Changing an antibody Fv against a bacterial GIY-YIG domain-containing protein

The target, a GIY-YIG domain-containing protein from bacteria: MENWFVYIIRCYDNSLYTGSTNNVIRRWNQHKRGEGAKYLKANMPKEMVYVEHCDSRSFACKREYEIKQFSKKKKEALIRFNNA

The starting Fv, numbered sequentially along its heavy and light chains: VH: QVQLVESGGGVVRPGRSLRLSCAASGFTFSSYPMNWVRQAPGKGLEWVAYIYYKTDTSYYRDSVKGRFTISRDDSKNTLYLQMNSLRTEDTAVYYCARVPDYDEDDENESDAMAVWGLGTTVTVSS VL: DIVMTQSPLSLSVTPGEPASISCRSSQSIRLLQGATFLDWYLQKPGHSPQLLIYLLSKRYSGVPDRFSGSGSGTEYTLKISRVEAEDVGVYYCMQDLRFPYTFGQGTKLEIK

In silico complex, binder last:
């Protein structure tokens, strides 16, 4: 059993970035330091607004891909539902 | 014996420049993020700037952006703060600071400041 | 910017008695399902600051176990179970969730 997570980060320009990791704290630190994803080097991360646990890397990768295909509106709806 | 030693402070008039240095010893300088923190006389601590070691990434408090530049020379184990267009409100003791060592499995990574220098005093007055 | 507010700003404690210092953040400094990015420092008179606690409750190497950190929501507490003379100084909280990193205004601890 593995602990994997799919997450969404809101940037200061209000855009959303979807990723996956097995270590949420390390990945957040990487992004805020400019070591992480290329998108987040150009669009400063403000807040991690969504986290979903997955039982394996494979499930996390599939879920990440699925969420990346969502429109921004659908991602925003996902975030609101999870936080309600 | 991990050690940080700041230098380059002094008394200057507003509008002038100073360059602070922080000499590092006792650890692999090139593997650590570094910070500058300042403390005005009789006041609290104030974070000033941050520089990462893997990238050309640096961050600043708003009040110094465009005036201060943090940099590092890993071949000399030295951190720098170039301070241009100095103002009276920049008067402070300036500390350099290093993050803690992390364990390989540490989900508890932090930019807390574990190692501090002794400070160097900058006075900006007319 | 995330504002860190400390209380009390000054505290006098009888040696051997407990002390408690509070810090509040203007917004969450916790990752969802993750750690709280709250650190505590002590600056003894005439000295540079020293790290006591990081990530809310983790004691830095060499820090006595009479120091502990905790928190809930946006409120955080540093506790000293039995104050000793060497604990005199100014205590600062700081958040390192995101830039700019921000300190509280400090709490001066004195011995009665």
């Amino acid at each position: 059993m593995e602990n994997w997570f799919v997450y969404i980060i809101r940037c200061y320009d209000n855009s959303l970035y979807t990723g996956s990791t097995n270590n949420v704290i390390r990945r957040w630190n990487q992004h805020k330091r400019g070591e992480g994803a290329k998108y987040l080097k150009a669009n400063m991360p403000k807040e991690m607004v969504y986290v979903e646990h997955c039982d394996s890397r494979s499930f996390a990768c599939k879920r990440e891909y699925e969420i990346k295909q969502f429109s921004k509106k659908k991602k925003e709806a996902l975030i609101r539902f999870n936080n309600a | 014996q991990v050690q940080l030693v700041e230098s380059g402070g002094g008394v200057v008039r507003p509008g002038r420049s100073l360059r602070l240095s922080c000499a590092a010893s006792g650890f692999t300088f090139s593997s650590y993020p570094m910070n500058w923190v300042r403390q005005a006389p009789g006041k609290g601590l104030e974070w000033v700037a941050y520089i990462y070691y893997k990238t050309d990434t640096s961050y600043y408090r708003d009040s110094v952006k465009g005036r201060f530049t943090i940099s590092r020379d890993d071949s000399k184990n030295t951190l720098y703060l170039q301070m241009n267009s100095l103002r009276t409100e920049d008067t402070a003791v300036y500390y350099c600071a290093r993050v803690p060592d992390y364990d390989e499995d540490d989900e508890n990574e932090s930019d807390a400041m574990a190692v501090w220098g002794l400070g160097t005093t900058v006075t900006v007055s007319s | 910017d995330i504002v860190m507010t400390q209380s009390p700003l000054s505290l006098s404690v009888t040696p051997g008695e407990p002390a408690s210092i509070s810090c509040r953040s203007s917004q969450s400094i916790r990752l969802l399902q993750g750690a709280t990015f709250l650190d505590w420092y002590l600056q003894k008179p005439g000295h540079s600051p020293q790290l006591l606690i990081y990530l809310l409750s983790k004691r830095y190497s060499g820090v006595p176990d009479r120091f502990s950190g905790s928190g809930s929501g946006t409120e955080y507490t540093l506790k000293i179970s039995r104050v000793e003379a060497e604990d005199v100084g100014v205590y600062y909280c700081m958040q390192d969730l995101r830039f700019p990193y921000t300190f509280g205004q400090g709490t001066k601890l004195e011995i009665k």

Every structure here is computed, and every binding outcome is inferred from those predictions rather than measured.

Q: What is the predicted binding verdict on heavy Y50D/S110H?

A: Indifferent: no real change is predicted from the starting design, which remains the baseline. Heavy Y50, in CDR-H2, lies against target R33 and hydrogen-bonds to it. Aspartate forms a salt bridge there instead, but heavy E109 loses its own bridge to that arginine, so the two effects may cancel. Heavy position 110 only grazes the target, as either serine or histidine.

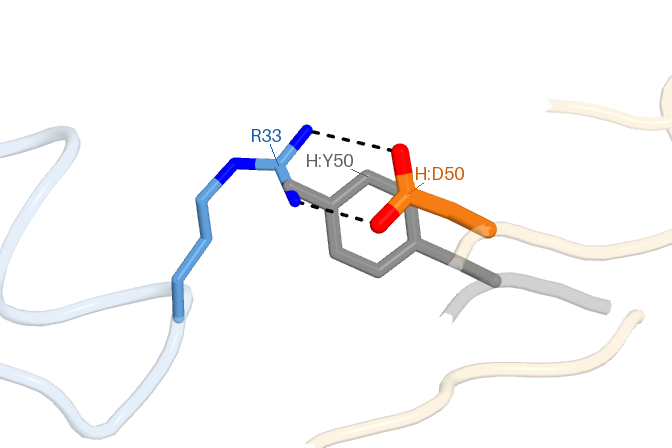
Heavy Y50D beside target R33, with the old side chain in gray, the new one in orange and the target residue in blue. Each close-up shows one of several predicted models, with close polar atoms joined by dashes; the discussion ignores those that don't recur across predictions.

Q: So if I introduce heavy Y102F/E104R and light L32D, does predicted binding go down?

A: Yes, it drops sharply, and the mutant cannot be placed reliably on the target. Neither heavy residue has a steady contact in the baseline, whereas light L32, in CDR-L1, rests on target V49 and Y50. Putting a charge against that hydrophobic strand is a plausible cause, though the heavy changes may contribute.

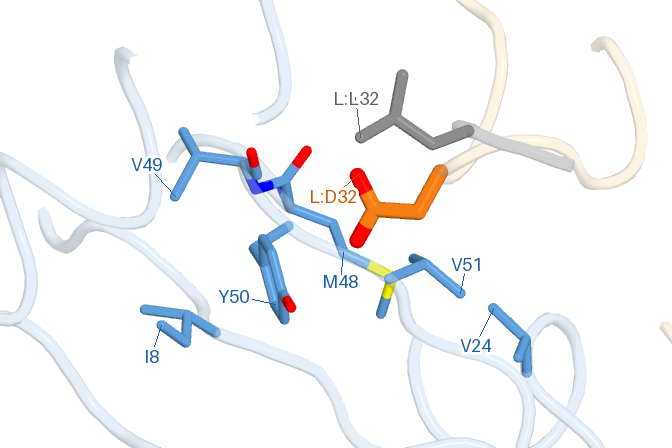
Light L32D, overlaid on the baseline pose, with target I8, V24, M48, V49, Y50 and V51.

Q: Is the mutant with heavy Y50R and light A35V expected to keep, gain or lose binding?

A: It is expected to lose a great deal. Its pose is uncertain, so the old contacts are the only guide. Heavy Y50R would bring a positive charge up to target R33, and light A35V would add bulk where alanine already meets target I25. Repulsion, crowding or both could be responsible.

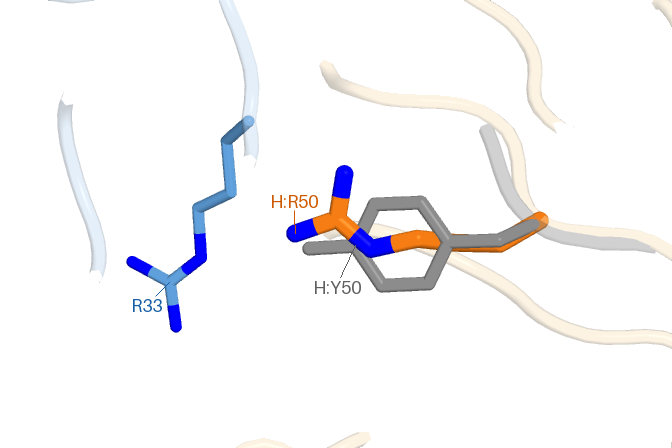
Heavy Y50R, overlaid on the baseline pose, with target R33.

Q: What is the verdict on heavy Y59F/D105W?

A: Indifferent: computed binding stays about the same, and the baseline stands. Heavy Y59 hydrogen-bonds to the backbone of target K32 and leans on target R33 and M44. Phenylalanine keeps only the contact with the arginine, which suggests that the hydroxyl is dispensable. Heavy position 105 makes no lasting contact before or after.

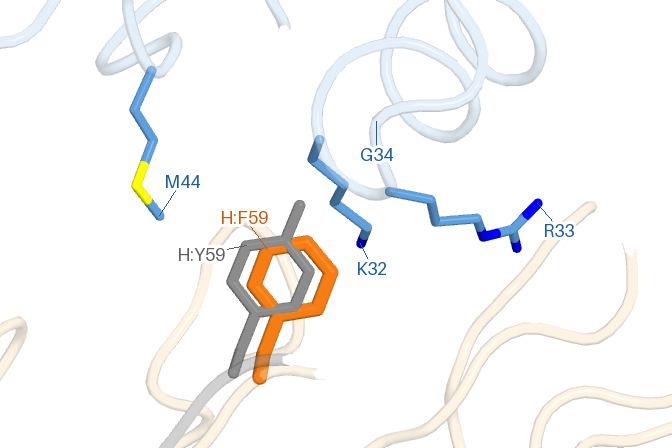
Heavy Y59F with target K32, R33, G34 and M44.

Q: If I introduce heavy Y59Q/E107R and light Y101P, does binding go down?

A: Yes, it is predicted to drop, and no dependable pose emerges. Heavy Y59Q removes the ring lying on target R33 and M44. Light Y101P removes a hydrogen bond to target K32 and may distort CDR-L3. Heavy E107R reverses a charge at the fringe, near target N23 and I25. Their effects cannot be separated.

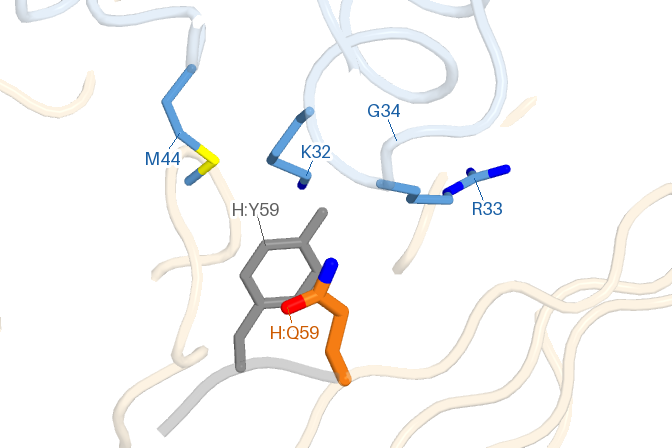
Heavy Y59Q with target K32, R33, G34 and M44.

Q: Should I expect heavy Y50F/Y52W to keep, gain or lose binding?

A: Expect it to lose binding. In the baseline, heavy Y50 hydrogen-bonds to target R33 and heavy Y52 to target E35. The mutant gives up both hydroxyls and must fit a larger ring beside those target residues. Its placement is too uncertain to show which change matters.

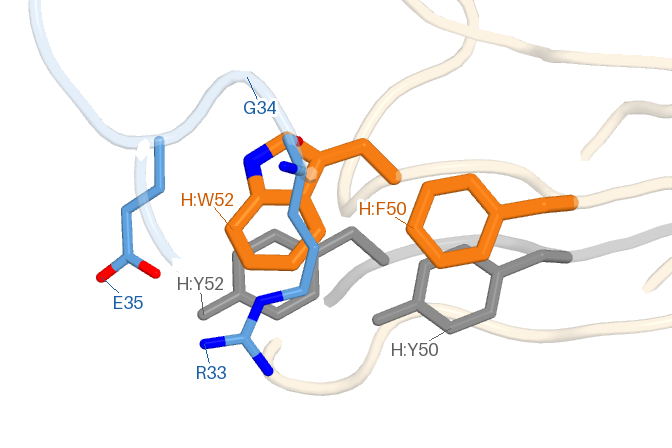
Heavy Y50F/Y52W with target R33, G34 and E35.

Q: What is the binding verdict on heavy T57Y with light F37R/L97E?

A: Unfavorable: weaker predicted binding, with no settled pose. Light F37 and L97 both press against target W28, and charged side chains are probably poor substitutes around that indole. Heavy T57Y also adds a large ring next to target R33 and may share the cost.

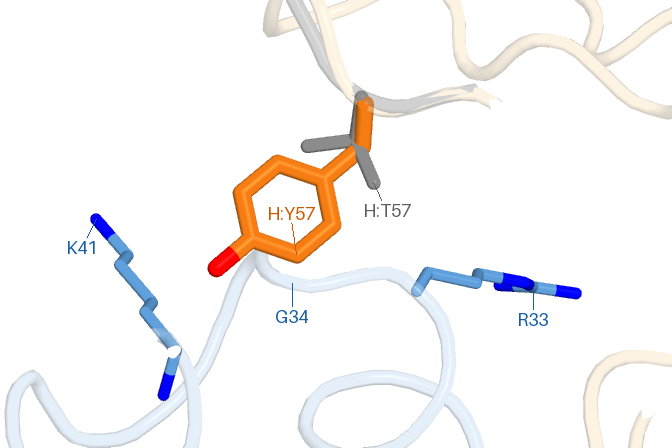
Heavy T57Y, overlaid on the baseline pose, with target R33, G34 and K41.

Q: So if I introduce heavy Y50W/Y59F and light R98K, does binding go down?

A: Yes, modelled binding drops, and the new contacts cannot be read with confidence. Light R98 hydrogen-bonds to target Y12 and the backbone of target K46, an arrangement that the shorter lysine may not reproduce. Heavy W50 may crowd target R33. Heavy Y59F is less suspect, since an earlier mutant tolerates it.

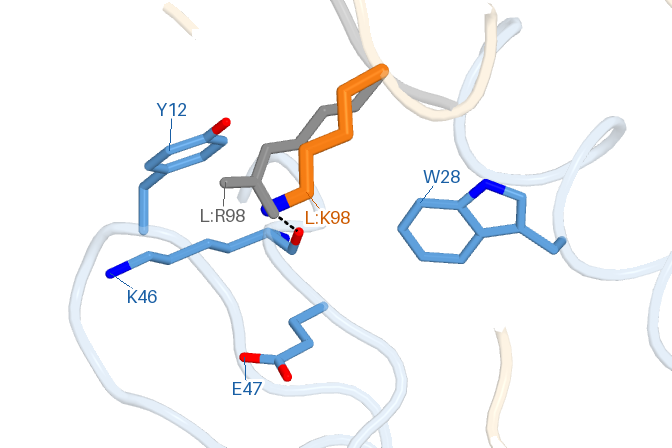
Light R98K with target Y12, W28, K46 and E47.

Q: Is heavy E107L with light L31W expected to keep, gain or lose binding?

A: A large loss is expected. Light L31 nestles among target V24, I25, W28 and M48, while heavy E107 is peripheral. Tryptophan is hydrophobic too, but may be too big for this patch. With paired changes and no trustworthy pose, that remains an inference.

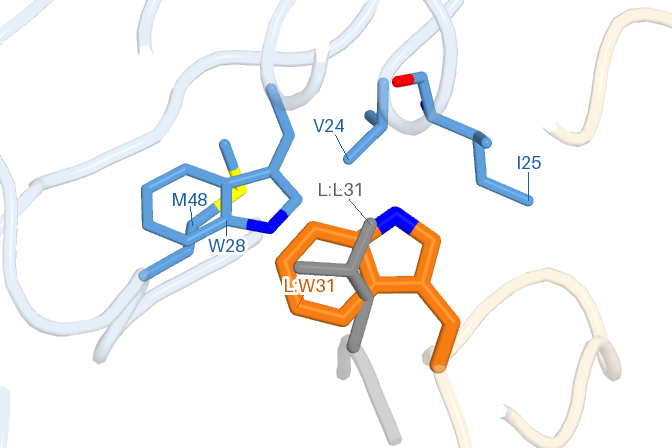
Light L31W with target V24, I25, W28 and M48.

Q: What is the verdict on light L31V/D96Q?

A: Indifferent: no real change in predicted binding, so neither change is kept. Valine still touches target V24, W28 and M48. It lets go of target I25, which light F37 picks up, while light L32 slips off target Y50. The patch thus seems to accept a smaller aliphatic residue. Light position 96 bonds to target K32 through its own backbone, and glutamine preserves that bond.

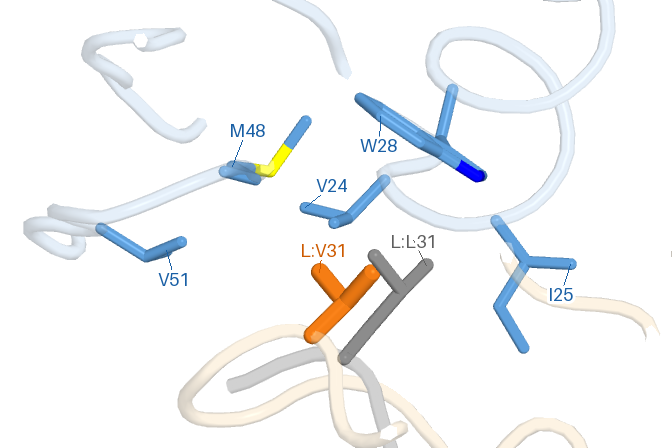
Light L31V with target V24, I25, W28, M48 and V51.

Q: If I introduce heavy E109D and light D96N, does binding go down?

A: No, predicted binding goes up greatly, and this mutant becomes the baseline. Heavy E109, in CDR-H3, forms a salt bridge with target R33 and uses its backbone to hydrogen-bond to target N29. Aspartate keeps both interactions, and also settles against target N29 with an added hydrogen bond. The shorter acid appears to fit this helix better, although heavy Y59 loses touch with target R33. Light N96 retains the backbone bond to target K32 while shedding a charge, and its share of the gain is unknown.

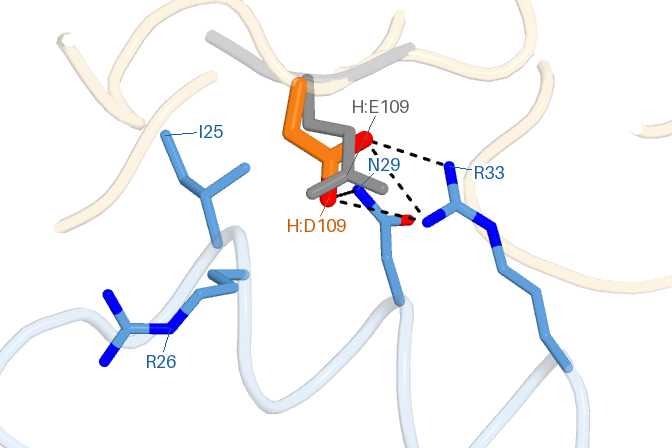
Heavy E109D with target I25, R26, N29 and R33.

Q: Would heavy Y52G/D111T be expected to keep, gain or lose binding?

A: It is expected to lose heavily. Heavy D111 forms salt bridges with target K32 and R33, which threonine merely brushes. Heavy Y52G removes the ring covering target R33 and E35, along with its hydrogen bond. Neighbors suffer too: heavy Y50 and D109 lose hydrogen bonds to target R33 and N29 respectively, and heavy K54 loses its salt bridge to target E35. These polar contacts seem to support one another.

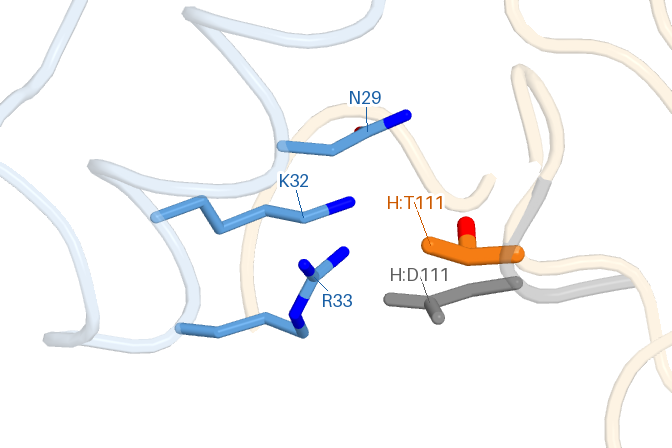
Heavy D111T with target N29, K32 and R33.

Q: What is the binding verdict on heavy T55H with light R98W?

A: Unfavorable: much weaker binding is predicted, and the pose is unresolved. Light R98 lies along target K46 and hydrogen-bonds to its backbone, a role that a rigid indole may be unable to fill. Heavy T55 only skims target R33, G34 and E35, but a bulkier histidine could interfere there as well.

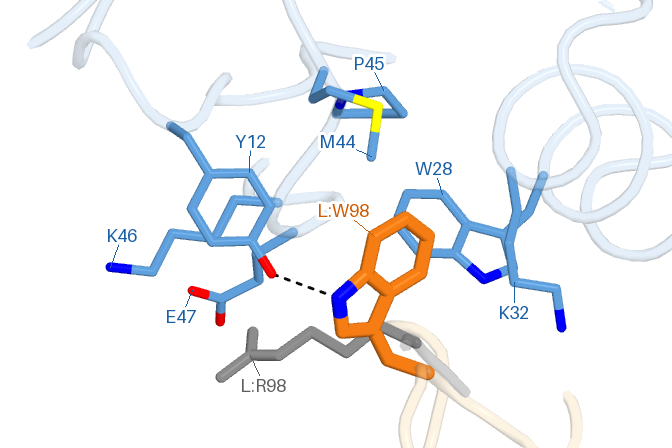
Light R98W with target Y12, W28, K32, M44, P45, K46 and E47.

Q: So if I introduce heavy T57N and light L32P, does binding go down?

A: No, computed binding goes up, and both changes join the baseline. Heavy T57 simply rests on target R33, whereas asparagine hydrogen-bonds to the backbone of target R33 and G34, and to target E35. Heavy Y59 regains its contact with target R33 and bonds to that residue's backbone. Light P32 keeps leucine's contacts with target V49, Y50 and V51 and adds target M48. An amide plausibly suits the exposed backbone, and a compact nonpolar ring the strand, so either or both may help.

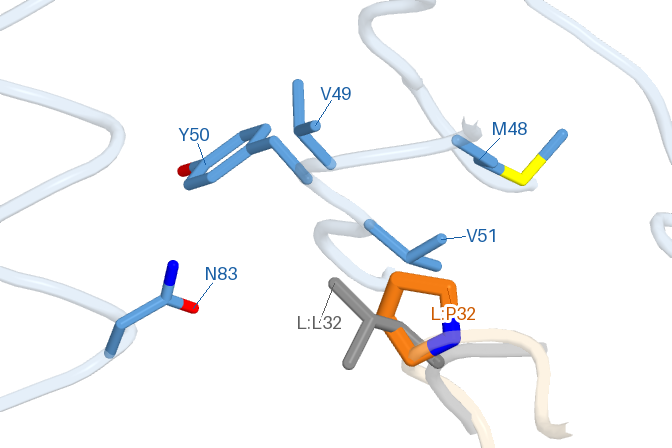
Light L32P with target M48, V49, Y50, V51 and N83.

Q: Is heavy P33A/Y50F with light Q33L expected to keep, gain or lose binding?

A: It is expected to gain, and it becomes the baseline. Light Q33 touches target V24, while leucine lies on target V51, a natural hydrophobic pairing. Heavy F50 stays against target R33 without the old hydrogen bond, which hints that heavy Y52W is the costly half of the earlier heavy Y50F/Y52W pair, though the backgrounds differ. Heavy position 33 has no steady partner before or after, so contacts cannot explain any part it plays. No single change can claim the gain.

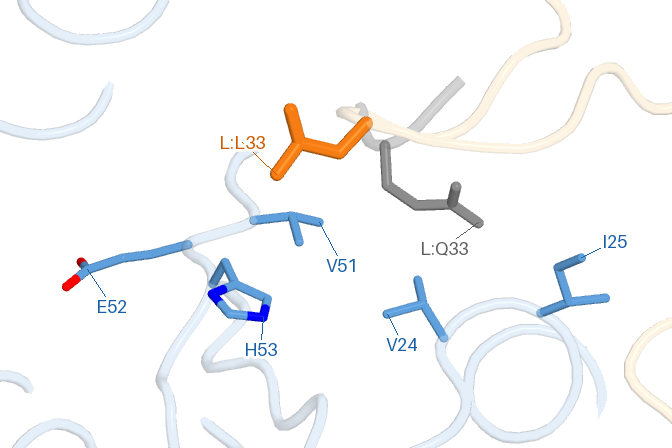
Light Q33L with target V24, I25, V51, E52 and H53.

Q: What is the verdict on heavy N57T/D109E with light F37L?

A: Unfavorable: far weaker predicted binding, so the baseline stands. Both heavy changes restore starting residues. Threonine loses the bonds to the backbone of target R33 and G34, and glutamate keeps its salt bridge to target R33 but releases target N29. Light L37 scarcely reaches target W28, where phenylalanine sits snugly. New contacts from heavy Y52 to target R33 and from light L55 to target I25 apparently do not compensate.

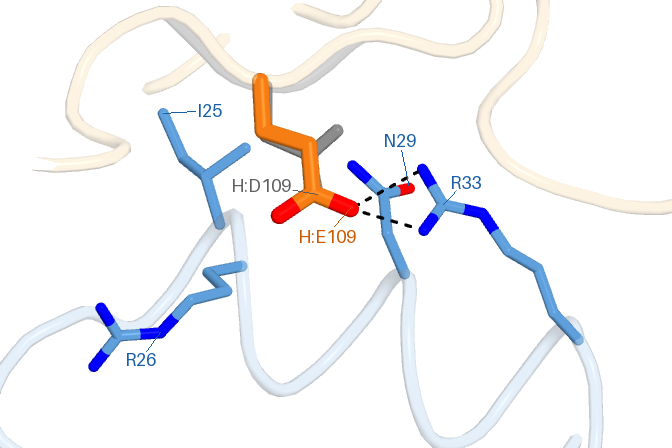
Heavy D109E with target I25, R26, N29 and R33.

The best design overall carries heavy P33A/Y50F/T57N/E109D and light L32P/Q33L/D96N. It is predicted to bind far better than the start, and its interface is modelled with confidence.

Its sequence: VH: QVQLVESGGGVVRPGRSLRLSCAASGFTFSSYAMNWVRQAPGKGLEWVAFIYYKTDNSYYRDSVKGRFTISRDDSKNTLYLQMNSLRTEDTAVYYCARVPDYDEDDENDSDAMAVWGLGTTVTVSS VL: DIVMTQSPLSLSVTPGEPASISCRSSQSIRLPLGATFLDWYLQKPGHSPQLLIYLLSKRYSGVPDRFSGSGSGTEYTLKISRVEAEDVGVYYCMQNLRFPYTFGQGTKLEIK

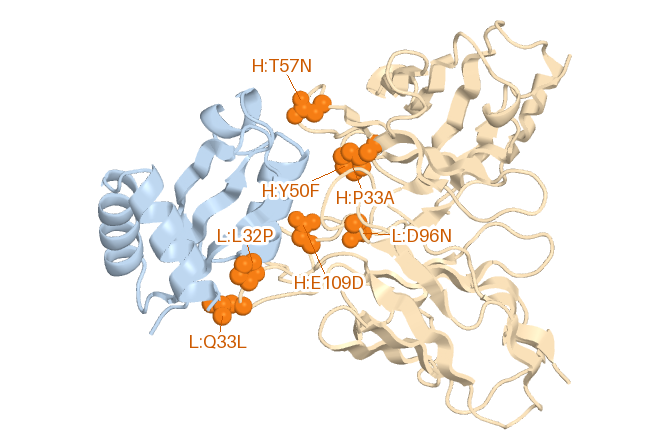
The whole final complex, with the target in pale blue, the binder in pale orange and the side chains that differ from the start as orange spheres.

The predictions favor a binder that meets the target helix from V24 to R33 with both polar and hydrophobic surfaces. On the polar side, they favor aspartate at heavy 109 for target N29 and R33, and aspartate at heavy 111 for target K32 and R33. Aromatic rings at heavy 50, 52 and 59 surround target R33, though the hydroxyls at heavy 50 and 59 appear optional and an acid is tolerated at heavy 50. Asparagine at heavy 57 reaches the target backbone, and lysine at heavy 54 pairs with target E35.

On the hydrophobic side, they favor leucine or valine at light 31, phenylalanine at light 37 and leucine at light 97 around target W28, with proline and leucine at light 32 and 33 along the target strand from M48 to V51. Nearby, light R98 holds the backbone of target K46, and light N96 and Y101 hydrogen-bond to target K32.

The predictions disfavor charges on the hydrophobic patch, a positive charge facing target R33, tryptophan at heavy 50 or 52 or at light 31 or 98, and stripping the polar network around target N29, K32, R33 and E35. Because every mutant combines changes, each of these preferences is an inference from the combinations tried.